Side-chain swaps in a minibinder against an AsnC family regulator

The target is an AsnC family transcriptional regulator from Priestia: MDLIDCSLLQFIQEDSRITVNELSKRLLLSQLSIRKRLQRLEENDVIQGFTVIISPDAIGKSVKAIIQIANLKIKTQQFEEIIKGEKDILECHRITGINSYFMKTAVSSIKQLEDFSNRLTHYGKVNTSLIITSPVSHRILLPKTEYLQPIKNE

The starting design is a 66-residue minibinder: GLPKFVILRVDFEGELYLLYARIQDDEVRAYAAYRGGDEEPVPVSPAFRARQNEVMAENGDPPLRR

In silico complex, binder last:
């Protein structure tokens, strides 16, 4: 991982539609060199995929919540299989501490959220929190600063 | 303030270089310079730093940290 790779990751995260031609101009490298670097980053799972970010409000799913569950009454693997079948779950993380799982969901109504939360109470102690706002949700991620060593004698 | 990561174009001795730097709180930290077309960083001489500081001033940026 060098500074050129870090810059590629930054530019692509800022706008994943940036062209190889534009990257070539910004980095003063051939398009072939840029393509080889991007291919390596994908093959090594540094770039794990491409997607789009949509507005839940715009598709009628304006009720967003965090759901945590503690004191699970079933095996973790059984719970995870159930959650994999829940289409409205956006994220599910196994966590440490009092709660065993942290989940994020977006649904169309408070009633739908309540119904979903109530179904989960069969498996453990559920805590549901409405998301009021999300001031940081999709921040770009850059390598550690130790990959960026300052020039000596500055 | 939040750090600002920048790549600056520096014309030095008839060749074009890219300077990789970070700007935060009116301080600039240079991390590497690359000659155009090269994938290995080049050493930064005092003469190169003087030119970098001229370019930074032309862009309204603070000079490189000594």

The site on the target combines hydrophobic residues (Leu3, Ile4, Phe11 and Leu27 through Leu29), polar ones such as Ser7, Gln10, Ser33 and Arg37, and the C-terminal tail. The binder meets it mainly with three strands and nearby loops. All structures and binding outcomes here are computed, not measured.

The first candidate swaps leucine 18 to valine, and predicted binding decreases. Leu18, on the second strand, rests against target Leu27 and Leu28. The variant cannot be placed reliably, but valine is probably too short to reach them. Leucine stays.

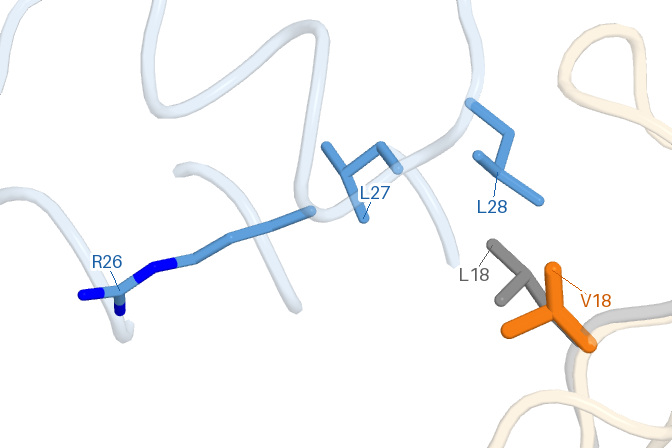
Leucine 18 (gray) to valine (orange), overlaid on the earlier pose, with target Arg26, Leu27 and Leu28 (blue). In every panel, a dashed line is a polar contact in that particular model; the description keeps to bonds found in a majority of the models.

Set against the start, a candidate with isoleucine 7 to leucine and arginine 9 to tryptophan is predicted to be far inferior. On the first strand, Ile7 touches target Phe11, and Arg9 hydrogen-bonds to the backbone of target Lys25. No dependable pose emerges, and either swap could be responsible.

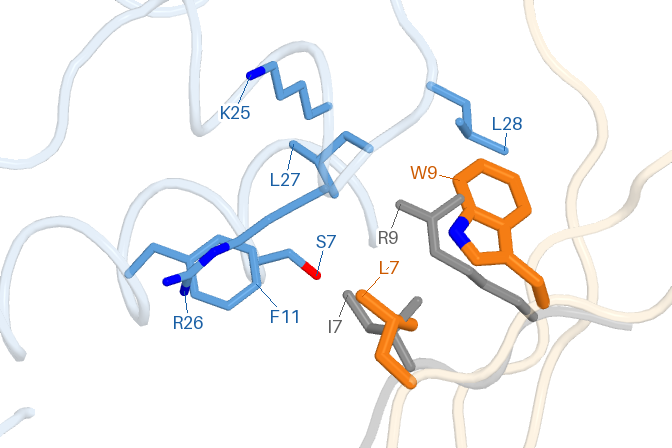
Isoleucine 7 to leucine and arginine 9 to tryptophan, overlaid on the earlier pose, with target Phe11 and Lys25.

Swapping tyrosine 20 to valine is expected to improve binding. Both side chains meet target Leu3 from the second strand. Elsewhere, Pro3 gains target Leu142 and Arg22 gains target Thr145 and Leu148, while Glu39 leaves target Leu29. Removing the bulky ring may let the binder settle against the tail. This becomes the best design so far.

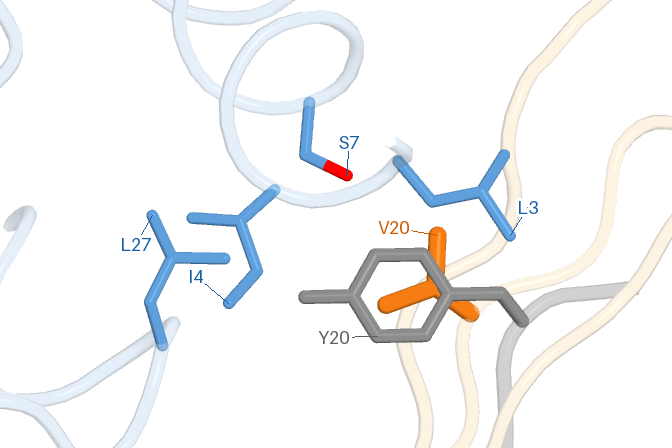
Tyrosine 20 to valine, with target Leu3 and Ile4.

In the modelled complex, valine 20 to methionine binds less favorably than the best design so far. Methionine reaches target Ile4 as well as Leu3, but binder Pro3 and Phe5 lose contacts with the tail. The longer chain may shift the binder, and valine is retained.

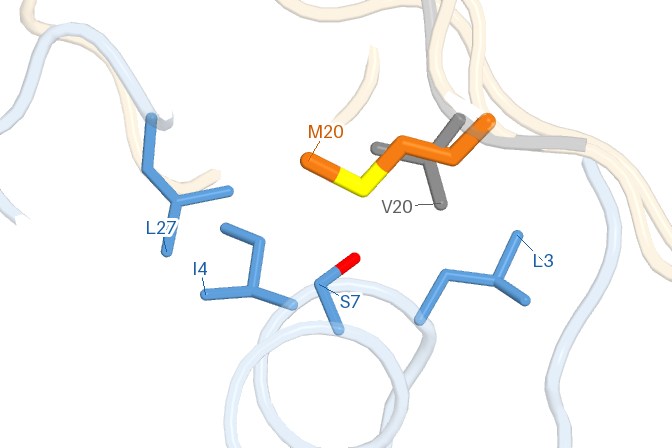
Valine 20 to methionine, with target Leu3 and Ile4.

With phenylalanine 5 to arginine and arginine 65 to threonine, predicted binding falls sharply. Phe5, on the first strand, lies among target Leu3, Cys6, Gln10, Leu142 and Leu148, whereas the binder's loop residue Arg65 has no lasting partner. A charge in that largely nonpolar patch is the likelier problem, though the swaps are not separated and the new pose is uncertain.

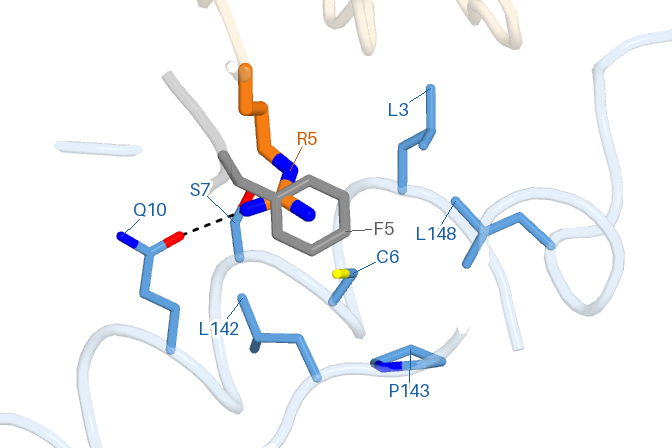
Phenylalanine 5 to arginine, with target Leu3, Cys6, Gln10 and Leu142.

The arginine 22 to tyrosine candidate is about level with the best design so far in computed binding, and is not kept. This second-strand position still touches target Thr145 and Leu148, but loses Lys144 and its hydrogen bonds to Thr145 and the Pro143 backbone. Ring packing may offset those losses.

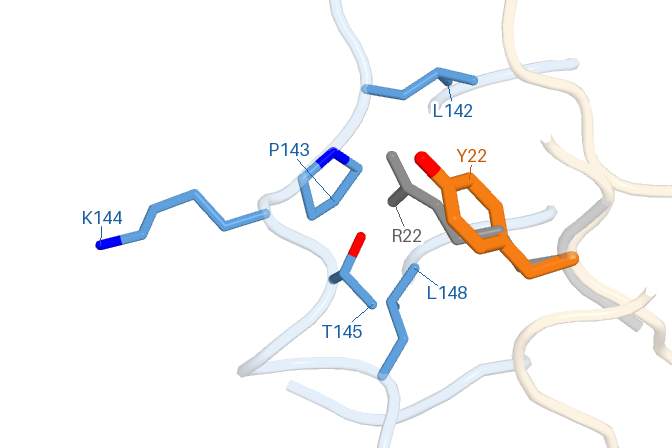
Arginine 22 to tyrosine, with target Pro143, Thr145 and Leu148.

Swapping lysine 4 to isoleucine, tyrosine 31 to tryptophan and arginine 65 to phenylalanine is expected to compromise binding severely. Lys4 only grazes target Gln10 and Leu142, Tyr31 on the third strand meets target Ile151, and Arg65 has no steady contact. Tryptophan might crowd the tail, but without a credible pose the cause remains open.

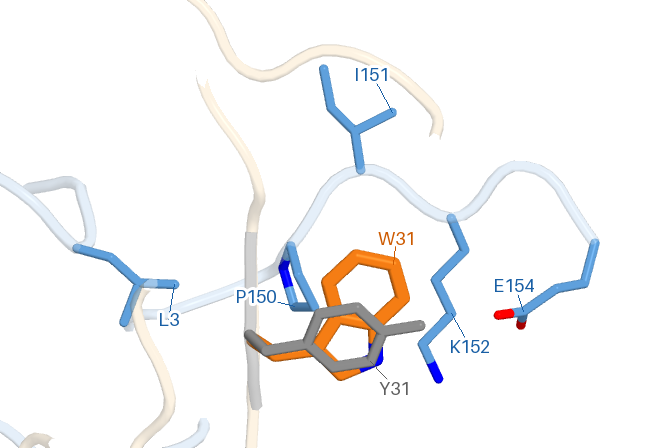
Tyrosine 31 to tryptophan, with target Pro150 and Ile151.

As modelled, a candidate with alanine 32 to glutamine, tyrosine 34 to isoleucine and arginine 49 to asparagine binds far less favorably. On the third strand, Ala32 brushes target Leu3 and Tyr34 covers target Ile4; Arg49, in the binder's helix, has no stable partner. The variant's placement is unresolved, though adding a polar group and removing a ring could both disturb this hydrophobic contact.

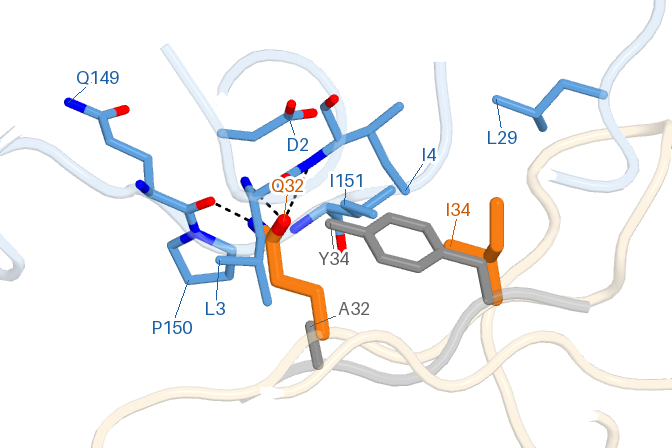
Alanine 32 to glutamine and tyrosine 34 to isoleucine, with target Leu3 and Ile4.

For isoleucine 7 to proline with glycine 36 to alanine, the prediction is an increase in binding. Pro7 keeps target Phe11 and trades target Ser7 for Leu27. In a binder loop, Ala36 sets a methyl group against target Leu28, which glycine scarcely reaches. Either contact could help, and both swaps are carried forward.

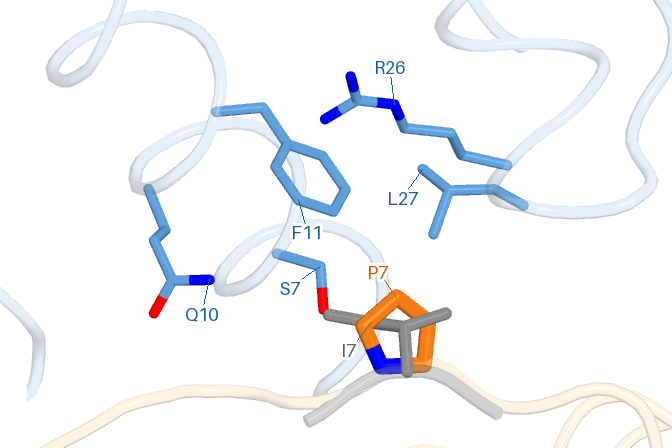
Isoleucine 7 to proline, with target Ser7, Phe11 and Leu27.

Against that design, a candidate with phenylalanine 5 to valine, proline 7 to serine and arginine 49 to leucine is computed to be superior. Val5 gives up the ring's reach to target Leu3 and the tail, sits on target Cys6 and Ser7, and keeps its backbone hydrogen bond to target Gln10. Binder Ser7 leaves target Phe11 and Leu27 and hydrogen-bonds to target Ser7. Position 49 loses a faint contact with target Asn153. Valine favors strands and serine restores the backbone NH that proline lacks, which may help, but no swap can be credited alone. All three are kept.

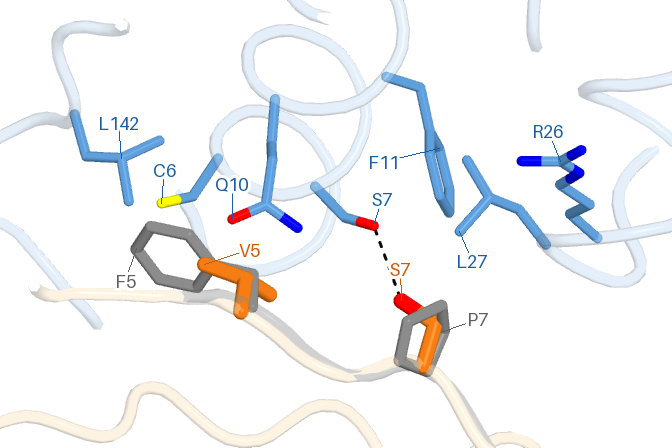
Phenylalanine 5 to valine and proline 7 to serine, with target Cys6, Ser7 and Gln10.

Made in this new background, arginine 22 to tyrosine is expected to improve binding. Arginine here touches target Leu142 and Leu148; tyrosine instead lies against target Thr145 and preserves the hydrogen bond to the target's Pro143 backbone. Binder Pro3 also regains target Leu142. The removal of binder Phe5 may have made room for a ring that earlier brought no benefit. Tyr22 is adopted.

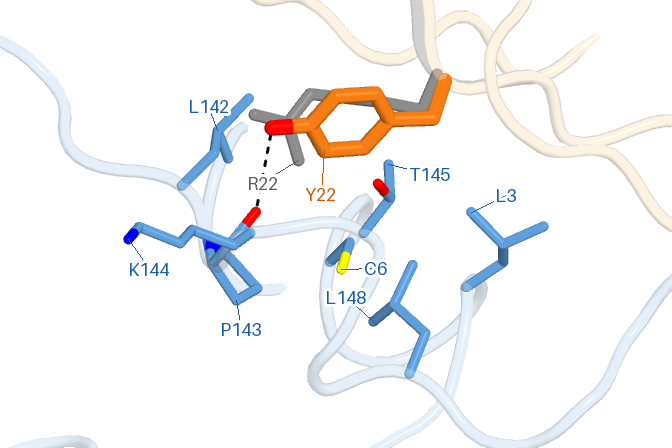
Arginine 22 to tyrosine, with target Leu142, Pro143 and Thr145.

In the computed complex, leucine 18 to glutamine binds less favorably. Glutamine still touches target Leu27 and adds a hydrogen bond to its backbone, but loses target Leu28. The bond probably does not repay the cost of burying an amide among leucines.

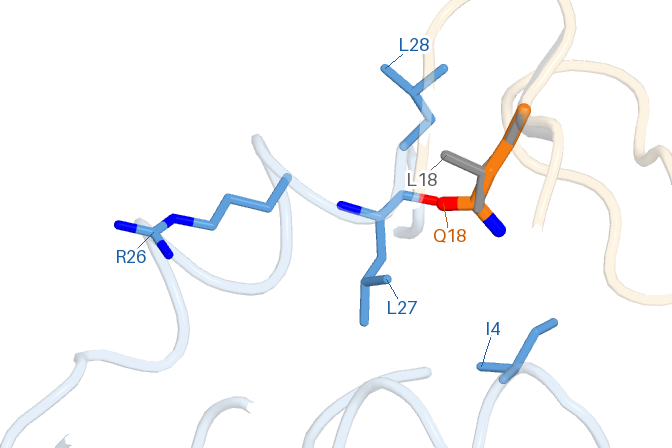
Leucine 18 to glutamine, with target Leu27 and Leu28.

Tyrosine 22 to arginine with proline 43 to glutamate gives a large drop in predicted binding. Arg22 holds the target's Pro143 backbone but not Thr145, and Pro3 loses target Leu142. In the binder's loop, Glu43 lacks proline's light touch on target Asn153. Undoing the tyrosine plausibly explains part of the drop, and glutamate may add to it.

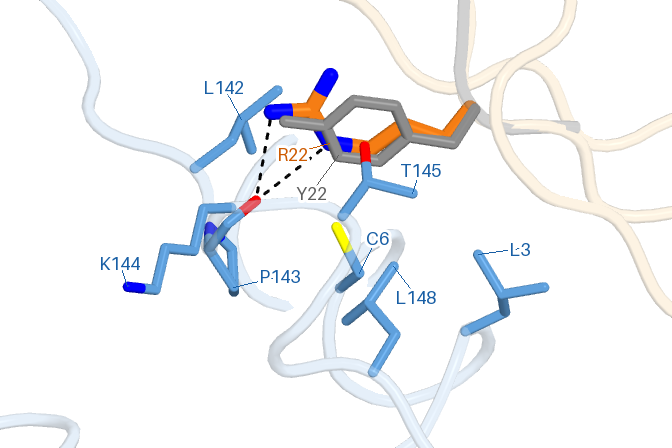
Tyrosine 22 to arginine, with target Leu142, Pro143 and Thr145.

Compared with the best design so far, leucine 18 to tyrosine is far inferior in modelled binding. The ring retains target Leu27 and Leu28 and adds Ile4 and Leu29, so the contacts alone do not explain the result. It may be too bulky, or bury its hydroxyl without a partner.

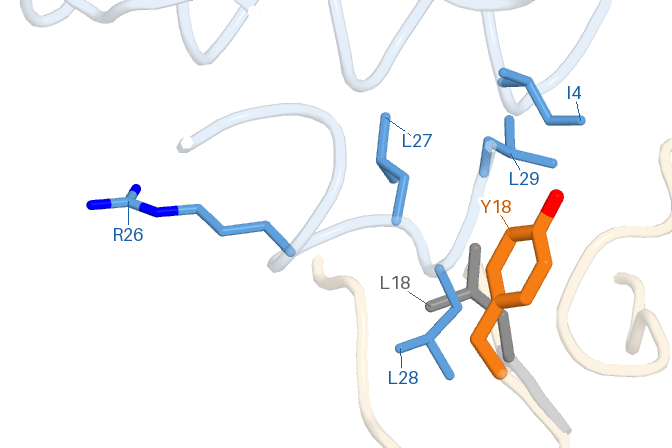
Leucine 18 to tyrosine, with target Ile4, Leu27, Leu28 and Leu29.

Swapping proline 43 to tyrosine is expected to leave binding about unchanged. Proline just skims target Asn153, and tyrosine finds no regular partner, as might be expected at the rim of an interface. Binder Ala30 picks up target Leu3 without evident benefit. Proline stays.

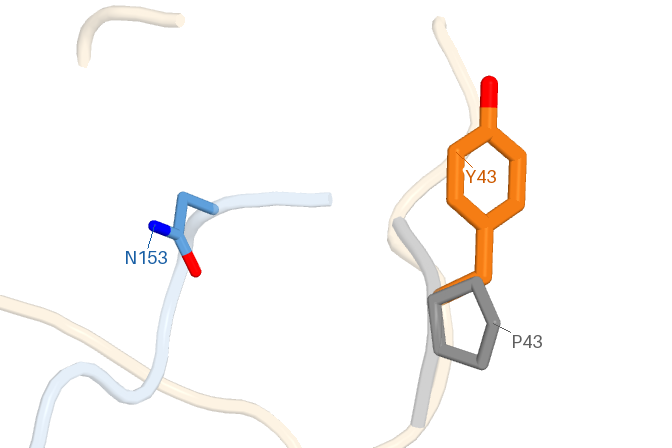
Proline 43 to tyrosine, with target Asn153.

The glutamate 39 to isoleucine candidate binds less favorably in the model. From its loop, Glu39 touches target Leu29, hydrogen-bonds to target Ser33 and forms a salt bridge with target Arg37. Isoleucine hardly reaches them and can make neither polar interaction, which likely accounts for the loss.

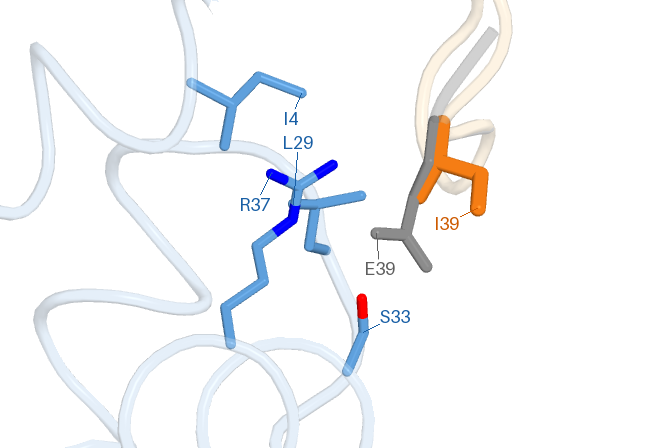
Glutamate 39 to isoleucine, with target Leu29, Ser33 and Arg37.

Valine 20 to leucine brings no clear change in predicted binding. Leucine adds target Ile4 to Leu3, but Pro3 slips off target Leu142, and binder Val5 and Ser7 both lose target Ser7. Gains and losses seem to cancel, and valine remains.

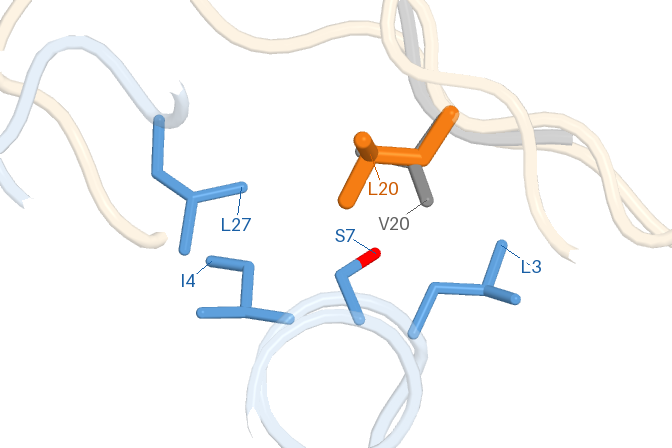
Valine 20 to leucine, with target Leu3, Ile4 and Ser7.

Set beside the best design so far, alanine 32 to leucine is essentially indistinguishable in computed binding. Leucine firms up a marginal contact with target Leu3, while binder Tyr34 gains target Leu29 and a hydrogen bond to the target's Leu27 backbone. Why these additions bring no advantage is unclear, and the swap is dropped.

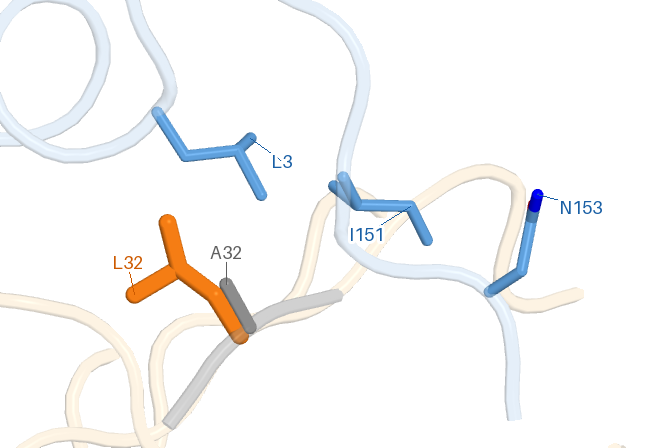
Alanine 32 to leucine, with target Leu3, Ile151 and Asn153.

Changing alanine 30 to lysine is predicted to have little effect on binding. On the third strand, lysine keeps alanine's contact with target Ile151, lies along target Leu148 and hydrogen-bonds to the backbones of target Leu148 and Gln149. Ordering a flexible chain and displacing water may cost what those bonds return. Alanine stays.

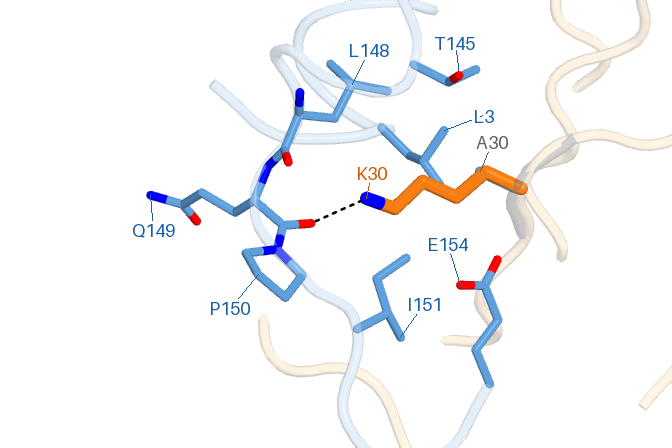
Alanine 30 to lysine, with target Leu148, Gln149 and Ile151.

The best design overall differs from the start by Val5, Ser7, Val20, Tyr22, Ala36 and Leu49. Its interface is modelled with confidence, and it is predicted to bind far better than the start: GLPKVVSLRVDFEGELYLLVAYIQDDEVRAYAAYRAGDEEPVPVSPAFLARQNEVMAENGDPPLRR

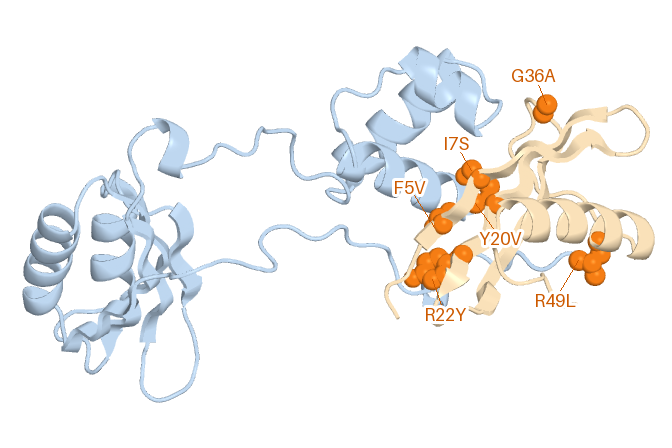
The final complex, with the target pale blue, the binder pale orange and side chains that differ from the start as orange spheres.

For this target, the predictions favor nonpolar side chains of closely matched size at the center. Binder position 18 prefers leucine against target Leu27 and Leu28, over valine, glutamine and especially tyrosine. Position 20 prefers valine or leucine against target Leu3, over tyrosine or methionine. Around these, the predictions favor glutamate at 39 facing target Ser33 and Arg37, and tyrosine at 22 against the tail once Val5, Ser7 and Leu49 are present. Those three residues and Ala36 are supported only as parts of combined swaps.

With less certainty, the predictions favor keeping binder Arg9, Tyr31 and Tyr34 and avoiding arginine at position 5, since candidates that depart from this, always alongside other swaps, fare much worse. Larger side chains tried singly at 30, 32 and 43 bring no predicted gain, so extra contacts alone are a poor reason to enlarge a residue.